The surface covered by this 80-residue minibinder belonged to an ASCH domain-containing protein from an unclassified Arthrobacter. It ran from a leucine-rich stretch near the target's N-terminus, across a strand and its adjoining loop, to the end of a helix, with acidic side chains throughout. All structures and binding effects described here were computed, not measured.

Target sequence: MSELPELNLEAAEKMWLAYLSARSIAPEDAPGYVVECYGDSAELADELLHEVMYGTKRATSSLAKEYKQHGEPEPKAGDRWIVCDGSGEPRIIQRVVSVQRSSFFDVPAEFAAAEGEGDLSLEYWRRVHNEFWTRTQAELGCEWSPEQTTQPGEELLLERDEICWPPEFADSSSS

Starting binder: GARLLYVYINEENQLVIGYAGRNRDGRDVELEVRIFRSIRAGLIKVEVYADGRPVRASRFKTRDDALDWVEYRVLPEELQ

Structure prediction before any mutation:
């Protein structure tokens, strides 16, 4: 099958160094960064990145248990992502602002809107995420429902992000 | 070519593979390959480090495709 485009790490490092310099972040205080695309295709990567750069997407949600199921550390405040477009070229740096645990039923309407999907409503958010996690959990051989998210270890992670680079796209955070 | 140095699973559940060889300049180099699932992408990710510096990265739907990319693209392209 066709592979996704390789990520341009040289360009990503150049962007990172420019960011550190512009923000007066000393090398010893610099966090690490991860280079990534949104989505699982070149087309979806372009679409989701567009929603971040030109739309209102500033949040994402995930099941906490999927990090454990896949052996990946949970996101934490201060994490930096260099986000590439569908060609593997870096376009922005995002910073994780906060990560909160929540049940499916306690997700605030403003978070659903910040995830930037569909009509931005909580009703839409609930329907599509119920369908999504039912499917991702079924792929792992698990029966899943929103009610499970009220139990310890089964919660959602509600991640809020901001664009911190380049300057023309950067959000006005706690300046 | 490439000489296998080590294979293990680290504490972050990543498959880590070390290779020794000579780069295209004829200098000795160690490549470290890390293969893991990325939740944000929903894909298998490969990161390749040469003497500790990240040099290659890509994503794949399966671990087999990731391993094929390392064997048939990364190693021949980075090592003599």
């Amino acid at each position: 099958m066709s592979e996704l485009p390789e990520l341009n790490l040289e360009a990503a490092e150049k962007m990172w160094l420019a960011y550190l310099s512009a923000r007066s972040i000393a090398p010893e205080d610099a966090p690490g960064y991860v280079v990534e695309c949104y989505g699982d295709s070149a087309e979806l990567a372009d679409e989701l990145l567009h929603e971040v750069m030109y739309g209102t997407k500033r949040a994402t949600s995930s099941l906490a248990k999927e990090y454990k199921q896949h052996g990946e550390p949970e996101p934490k405040a201060g994490d930096r992502w260099i986000v590439c477009d569908g060609s593997g070229e870096p376009r922005i740096i995002q910073r994780v602002v906060s990560v909160q645990r929540s049940s499916f039923f306690d997700v605030p309407a403003e978070f659903a809107a910040a995830e930037g999907e569909g009509d931005l409503s909580l009703e839409y958010w609930r329907r599509v995420h119920n369908e999504f996690w039912t499917r991702t959990q079924a792929e792992l051989g698990c029966e899943w429902s929103p009610e499970q998210t009220t139990q310890p270890g089964e919660e959602l992670l509600l991640e809020r992000d901001e664009i911190c680079w380049p300057p023309e796209f950067a959000d006005s955070s706690s300046s | 070519g490439a000489r296998l140095l080590y294979v293990y699973i680290n504490e972050e559940n990543q498959l880590v593979i070390g290779y020794a060889g000579r780069n295209r300049d004829g200098r000795d180099v160690e490549l470290e390959v890390r293969i893991f699932r990325s939740i944000r992408a929903g894909l298998i990710k490969v990161e390749v480090y040469a003497d500790g510096r990240p040099v290659r990265a890509s994503r794949f739907k399966t671990r087999d495709d990731a391993l094929d990319w390392v064997e048939y693209r990364v190693l021949p392209e980075e090592l003599q």

Each mutant was built on the current lead, initially the starting binder, and compared with it. Residues are the binder's unless marked as the target's.

A41M/R56Y/A57P changed Ala41, which grazed target Gly39 and Asp40, Arg56, salt-bridged to target Glu6, and Ala57, whose backbone hydrogen-bonded to that of target Leu7. The mutant ranked far lower and had no reliable pose. Proline lacks an amide hydrogen and may have broken the backbone pairing, although its effect was not isolated.

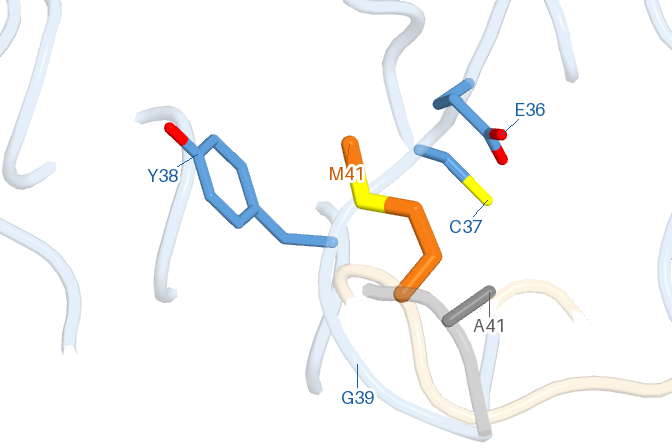
A41M near target Glu36 to Gly39, with the old side chain gray, the new one orange and target residues blue. The close-ups each come from a single predicted structure, whose polar contacts are dashed; the text goes by what most predictions agree on, which may be fewer bonds.

In N13T/L43F/F60L, Asn13 had brushed target His70, Leu43 had rested against target Leu4 and Asp40, and Phe60 had lacked a steady partner. The predicted effect was strongly negative. The binder could not be placed with confidence, perhaps because phenylalanine crowded position 43.

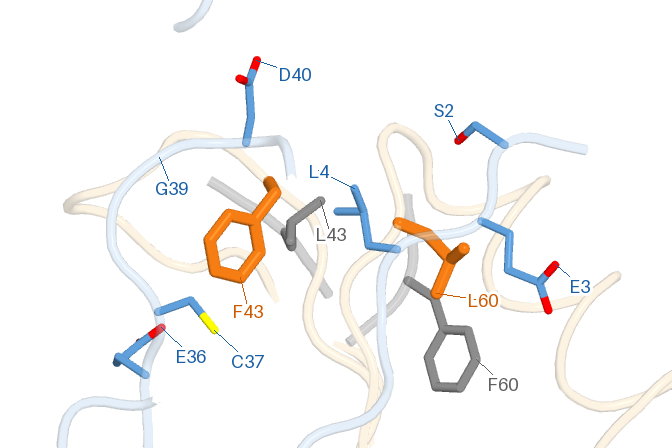
L43F/F60L with target Glu3, Leu4 and Asp40.

K45L/R59W/W69R replaced Lys45, which bonded to the target's Val35 backbone and Glu36 carboxylate, Arg59, which lay against target Leu7 and Cys37, and Trp69, which covered target Glu6. The calculation heavily disfavored it. No dependable complex emerged, leaving the responsible substitution unclear.

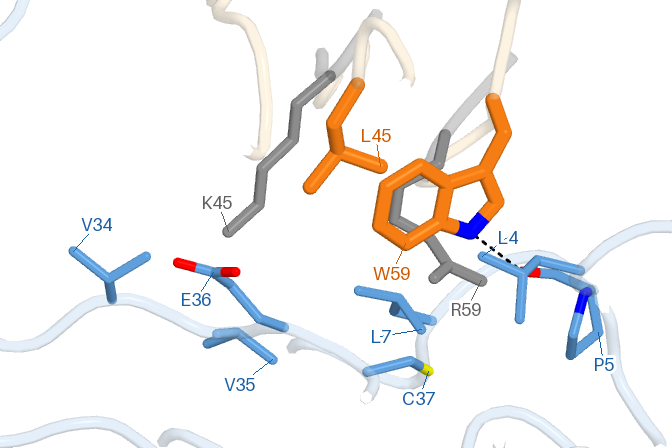
K45L/R59W with target Leu7, Val35, Glu36 and Cys37.

K45Q/R59K revisited the two strand residues facing target Leu7 and Val35 to Cys37. It underperformed badly in silico. Gln45 kept the backbone bond without the salt bridge, while Lys59 bonded to target Glu36 and Cys37 but left target Leu7. Leu43 also lost target Leu4, so reduced nonpolar packing may have contributed.

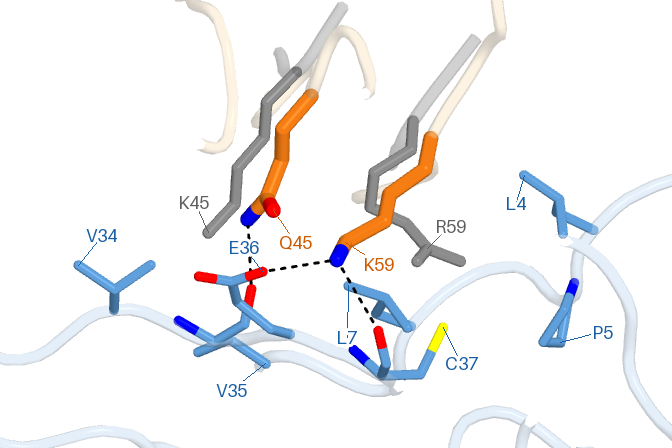
K45Q/R59K with target Leu4, Leu7 and Val35 to Cys37.

R40D/S58Y altered loop residue Arg40, which leaned on target Trp81 and paired with target Glu159, and strand residue Ser58, beside target Glu6. The pair was predicted to destabilize the complex greatly, and no trustworthy pose remained. Aspartate would plausibly be repelled by the glutamate that arginine had engaged.

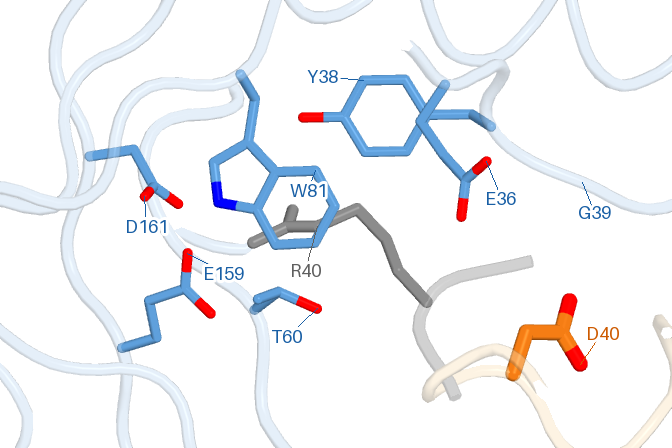
R40D laid onto the earlier design's pose, with target Trp81, Glu159 and Asp161.

R40M/R59L/F60R exchanged the arginines at target Glu159 and Leu7, along with the unengaged Phe60. This mutant ranked far below the current lead. Its placement was uncertain, but losing positive charge at position 40 or arginine's reach at 59 could have mattered.

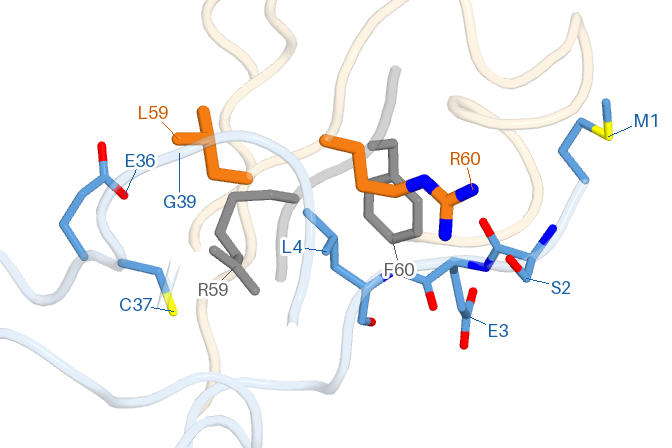
R59L/F60R laid onto the earlier design's pose, with target Glu3, Leu4 and Cys37.

R40K/K45Y changed the salt-bridge partners of target Glu159 and Glu36. The calculation favored it, and it became the current lead. Lys40 retained the bridge to target Glu159 and lay against target Thr60. Tyr45 packed against target Leu7 and Glu36 and hydrogen-bonded to the target's Cys37 backbone, while Glu47 and Pro54 reached target Leu9. The ring's packing may have outweighed the lost salt bridge, though neither substitution was tested alone.

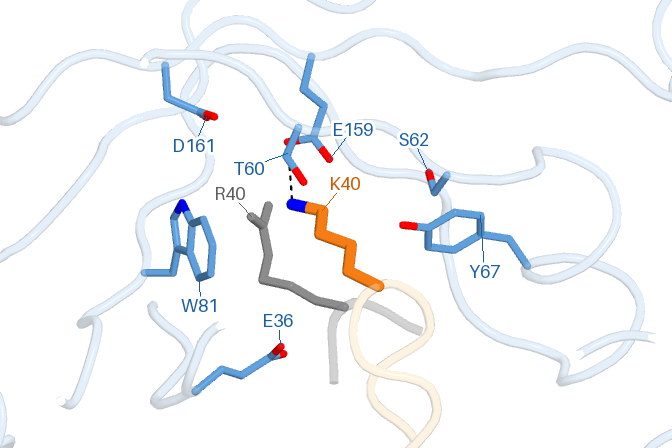
R40K with target Thr60, Trp81 and Glu159.

Y8F/G42M involved two strand positions without lasting target contacts. The predicted effect was roughly neutral, and neither substitution was kept. Phe8 stayed out of the interface, and Met42 met target Thr136, apparently adding little in this setting.

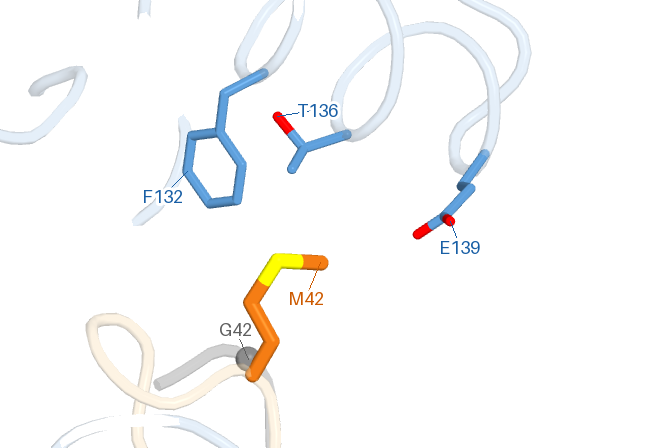
G42M with target Phe132, Thr136 and Glu139.

Before S38V/L43I/F60Y, Ser38 hydrogen-bonded to target Glu36, Leu43 touched target Asp40, and Phe60 had no regular partner. The mutant ranked lower. Ile43 kept its contact and Tyr60 bonded to target Glu3, but Val38 offered only packing. The missing serine hydroxyl, or the withdrawal of Glu47 and Pro54 from target Leu9, may have been the cost.

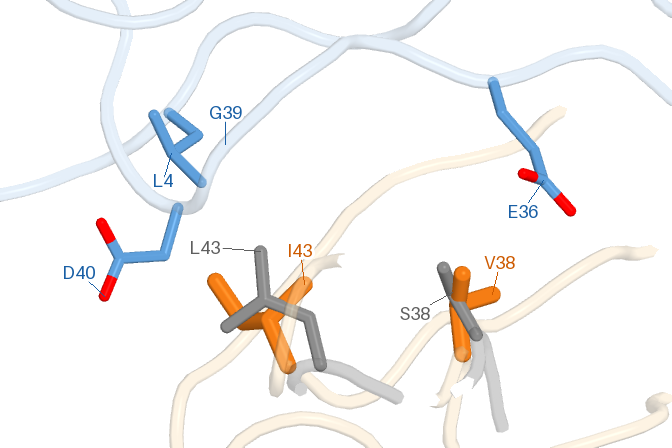
S38V/L43I with target Leu4, Glu36 and Asp40.

V55I/S58K replaced Val55, which skimmed target Leu9 and Glu10, and Ser58, against target Glu6. It was strongly disfavored by the calculation. Lys58 gained bonds to the target's Glu3 side chain and Leu4 backbone, whereas Ile55 had no stable contact and Glu47 and Pro54 lost some packing. These contacts did not readily explain so large a drop.

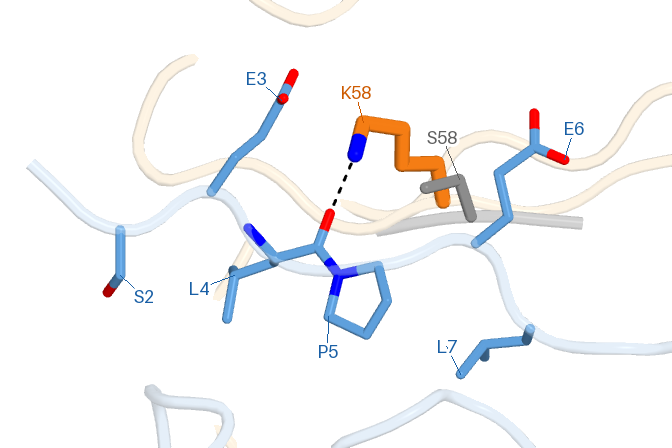
S58K with target Glu3, Leu4 and Glu6.

R37K/A41S/G42M changed Arg37, hydrogen-bonded to target His70, Ala41, loosely near target Cys37, Gly39 and Asp40, and the unengaged Gly42. It outperformed the current lead in silico, and all three substitutions were carried forward. Lys37 paired backbones with target His70 and formed a salt bridge with target Glu139. Ser41 settled against target Gly39, and Met42 against target Phe132 and Thr136. Since G42M had made little difference alongside Y8F, the gain probably needed one or both of the other substitutions.

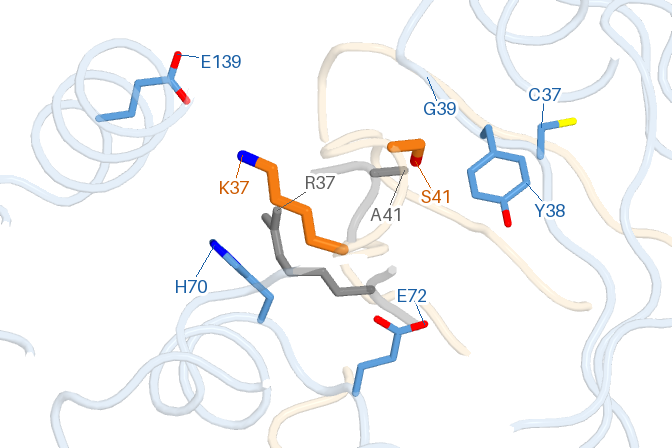
R37K/A41S with target Gly39, His70 and Glu139.

L43W/Y45E/A57L altered Leu43 at target Asp40, Tyr45 at target Leu7, Glu36 and Cys37, and Ala57 at target Leu7 and Leu9. A large negative effect was predicted, with no credible binding geometry. Glu45 may have repelled target Glu36, and the two larger side chains may not have fitted.

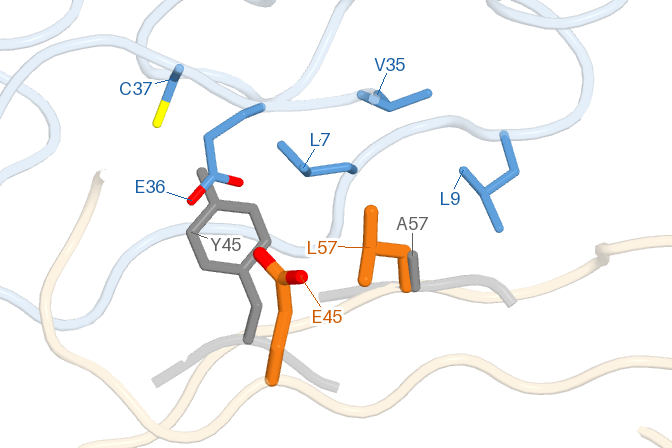
Y45E/A57L with target Leu7, Leu9 and Glu36.

Q14M/R56K replaced Gln14, bonded to the target's Gly71 backbone, and Arg56, paired with target Glu6. It ranked about level with the current lead, which was retained. Met14 lost contact, but Asn13 bonded to target Gly71 instead and Lys56 preserved the salt bridge, which likely limited any cost.

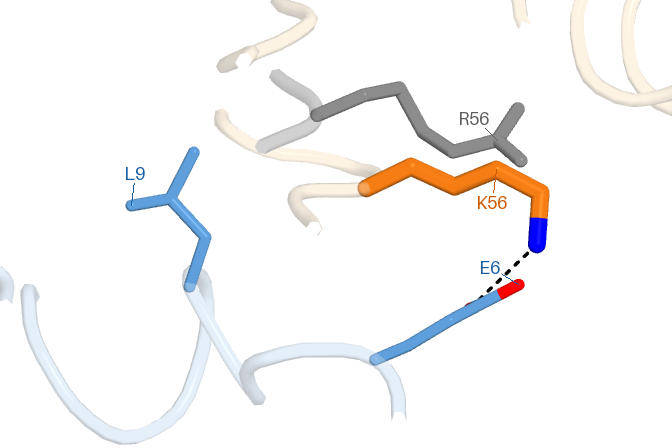
R56K with target Glu6 and Leu9.

S41Q/W69K changed the loop serine against target Gly39 and the helix tryptophan against target Glu6. The mutant underperformed in silico. Gln41 added hydrogen bonds to target Glu36 and Cys37, and Lys69 formed a salt bridge with target Glu6. These may not have repaid the loss of tryptophan packing and of the bonds from Asn13 and Gln14 to the target backbone.

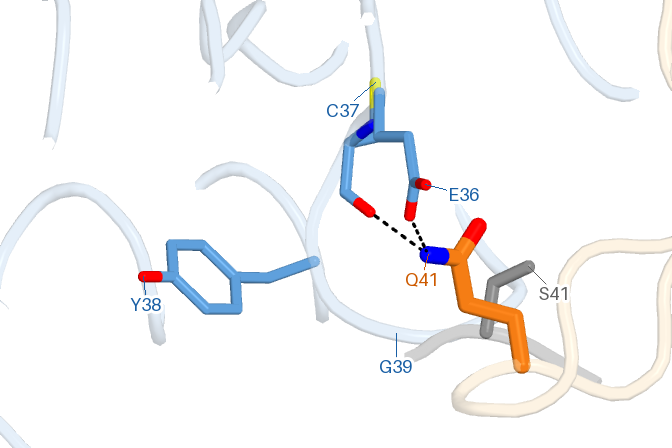
S41Q with target Glu36, Cys37 and Gly39.

Q14H/L43H/A57Y exchanged the partners of target Gly71, Asp40 and Leu7, respectively. It was predicted to destabilize the complex severely, and the pose was unresolved. Tyrosine was plausibly too large at position 57, where the two backbones had met.

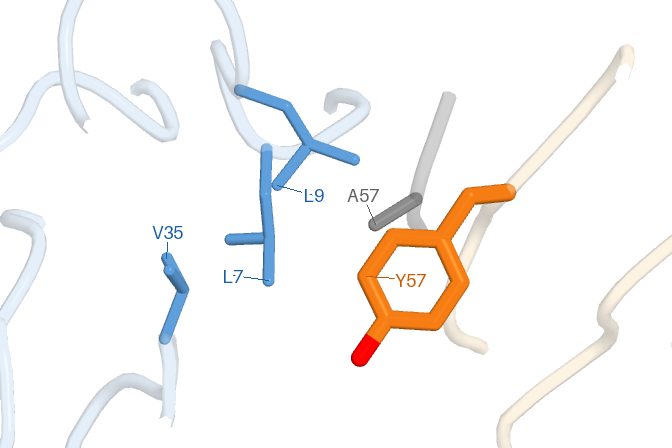
A57Y with target Leu7, Leu9 and Val35.

In F36Y/S41L/R56N, Phe36 had lain on target Gly71 and Glu72, Ser41 on target Gly39, and Arg56 on target Glu6. The calculation sharply disfavored the mutant and gave no convincing arrangement. Crowding at position 41 and lost charge at 56 were both possible causes.

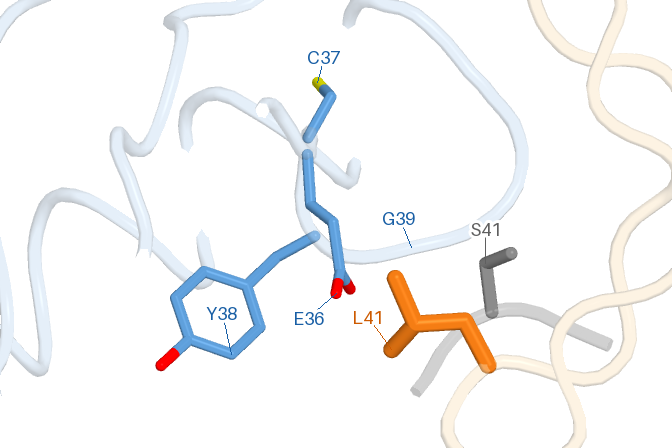
S41L with target Glu36 to Gly39.

N13D/I39F/R56A replaced Asn13, bonded to the backbone of target Lys68 and Gln69, Ile39, nestled among target Glu66, Tyr67 and His70, and Arg56, paired with target Glu6. It ranked much lower. Asp13 and Ala56 made only glancing contacts, and Phe39 touched just target Tyr67 and Glu72. A loosened fit at the target's helix end and the missing salt bridge probably both contributed.

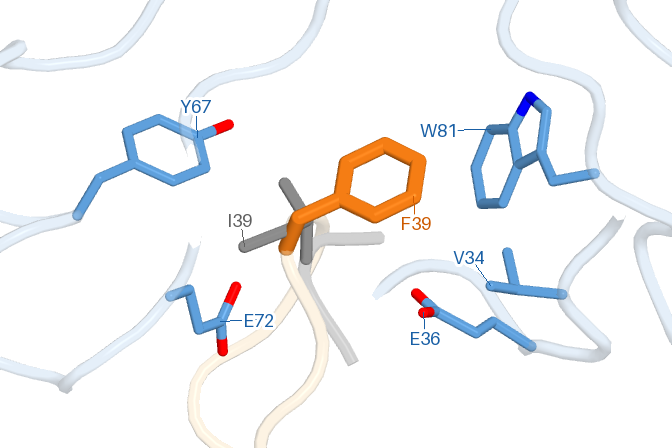
I39F with target Tyr67, Glu72 and Trp81, the old binder laid onto the new pose.

The best design overall carried R37K/R40K/A41S/G42M/K45Y. It ranked far higher than the starting binder, and its interface was predicted with confidence.

Final binder: GARLLYVYINEENQLVIGYAGRNRDGRDVELEVRIFKSIKSMLIYVEVYADGRPVRASRFKTRDDALDWVEYRVLPEELQ

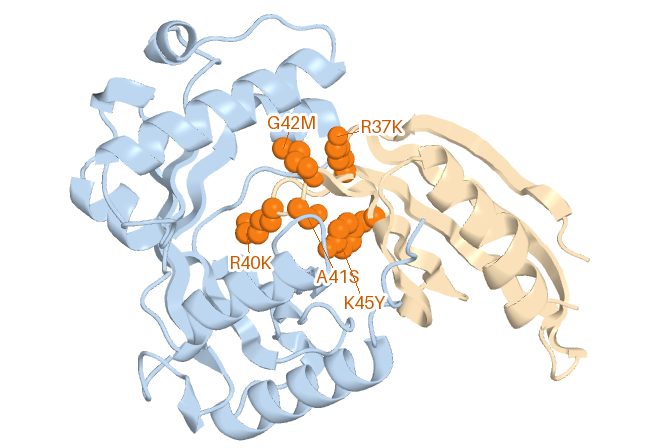
The whole final complex, with the target pale blue, the binder pale orange and side chains that differ from the start as orange spheres.

Because substitutions always came in groups, preferences at single positions remained inferences. The predictions favored positive side chains at binder positions 37, 40 and 56, facing target Glu139, Glu159 and Glu6. Around target Leu7 they favored tyrosine at 45, arginine at 59 and a small alanine at 57 that allowed backbone pairing. The loop region was best served by serines at 38 and 41, isoleucine at 39 and leucine at 43, with methionine accommodated at 42, while Asn13 bonded to the backbone at the target's helix end.

The predictions argued against acidic residues at 13, 40 or 45, loss of charge at 40 or 56, replacement of Arg59 or Trp69, rings at 43, proline at 57, and large side chains at 41, 57 or 58. They tended to favor new polar bonds only where the surrounding packing and backbone contacts largely survived.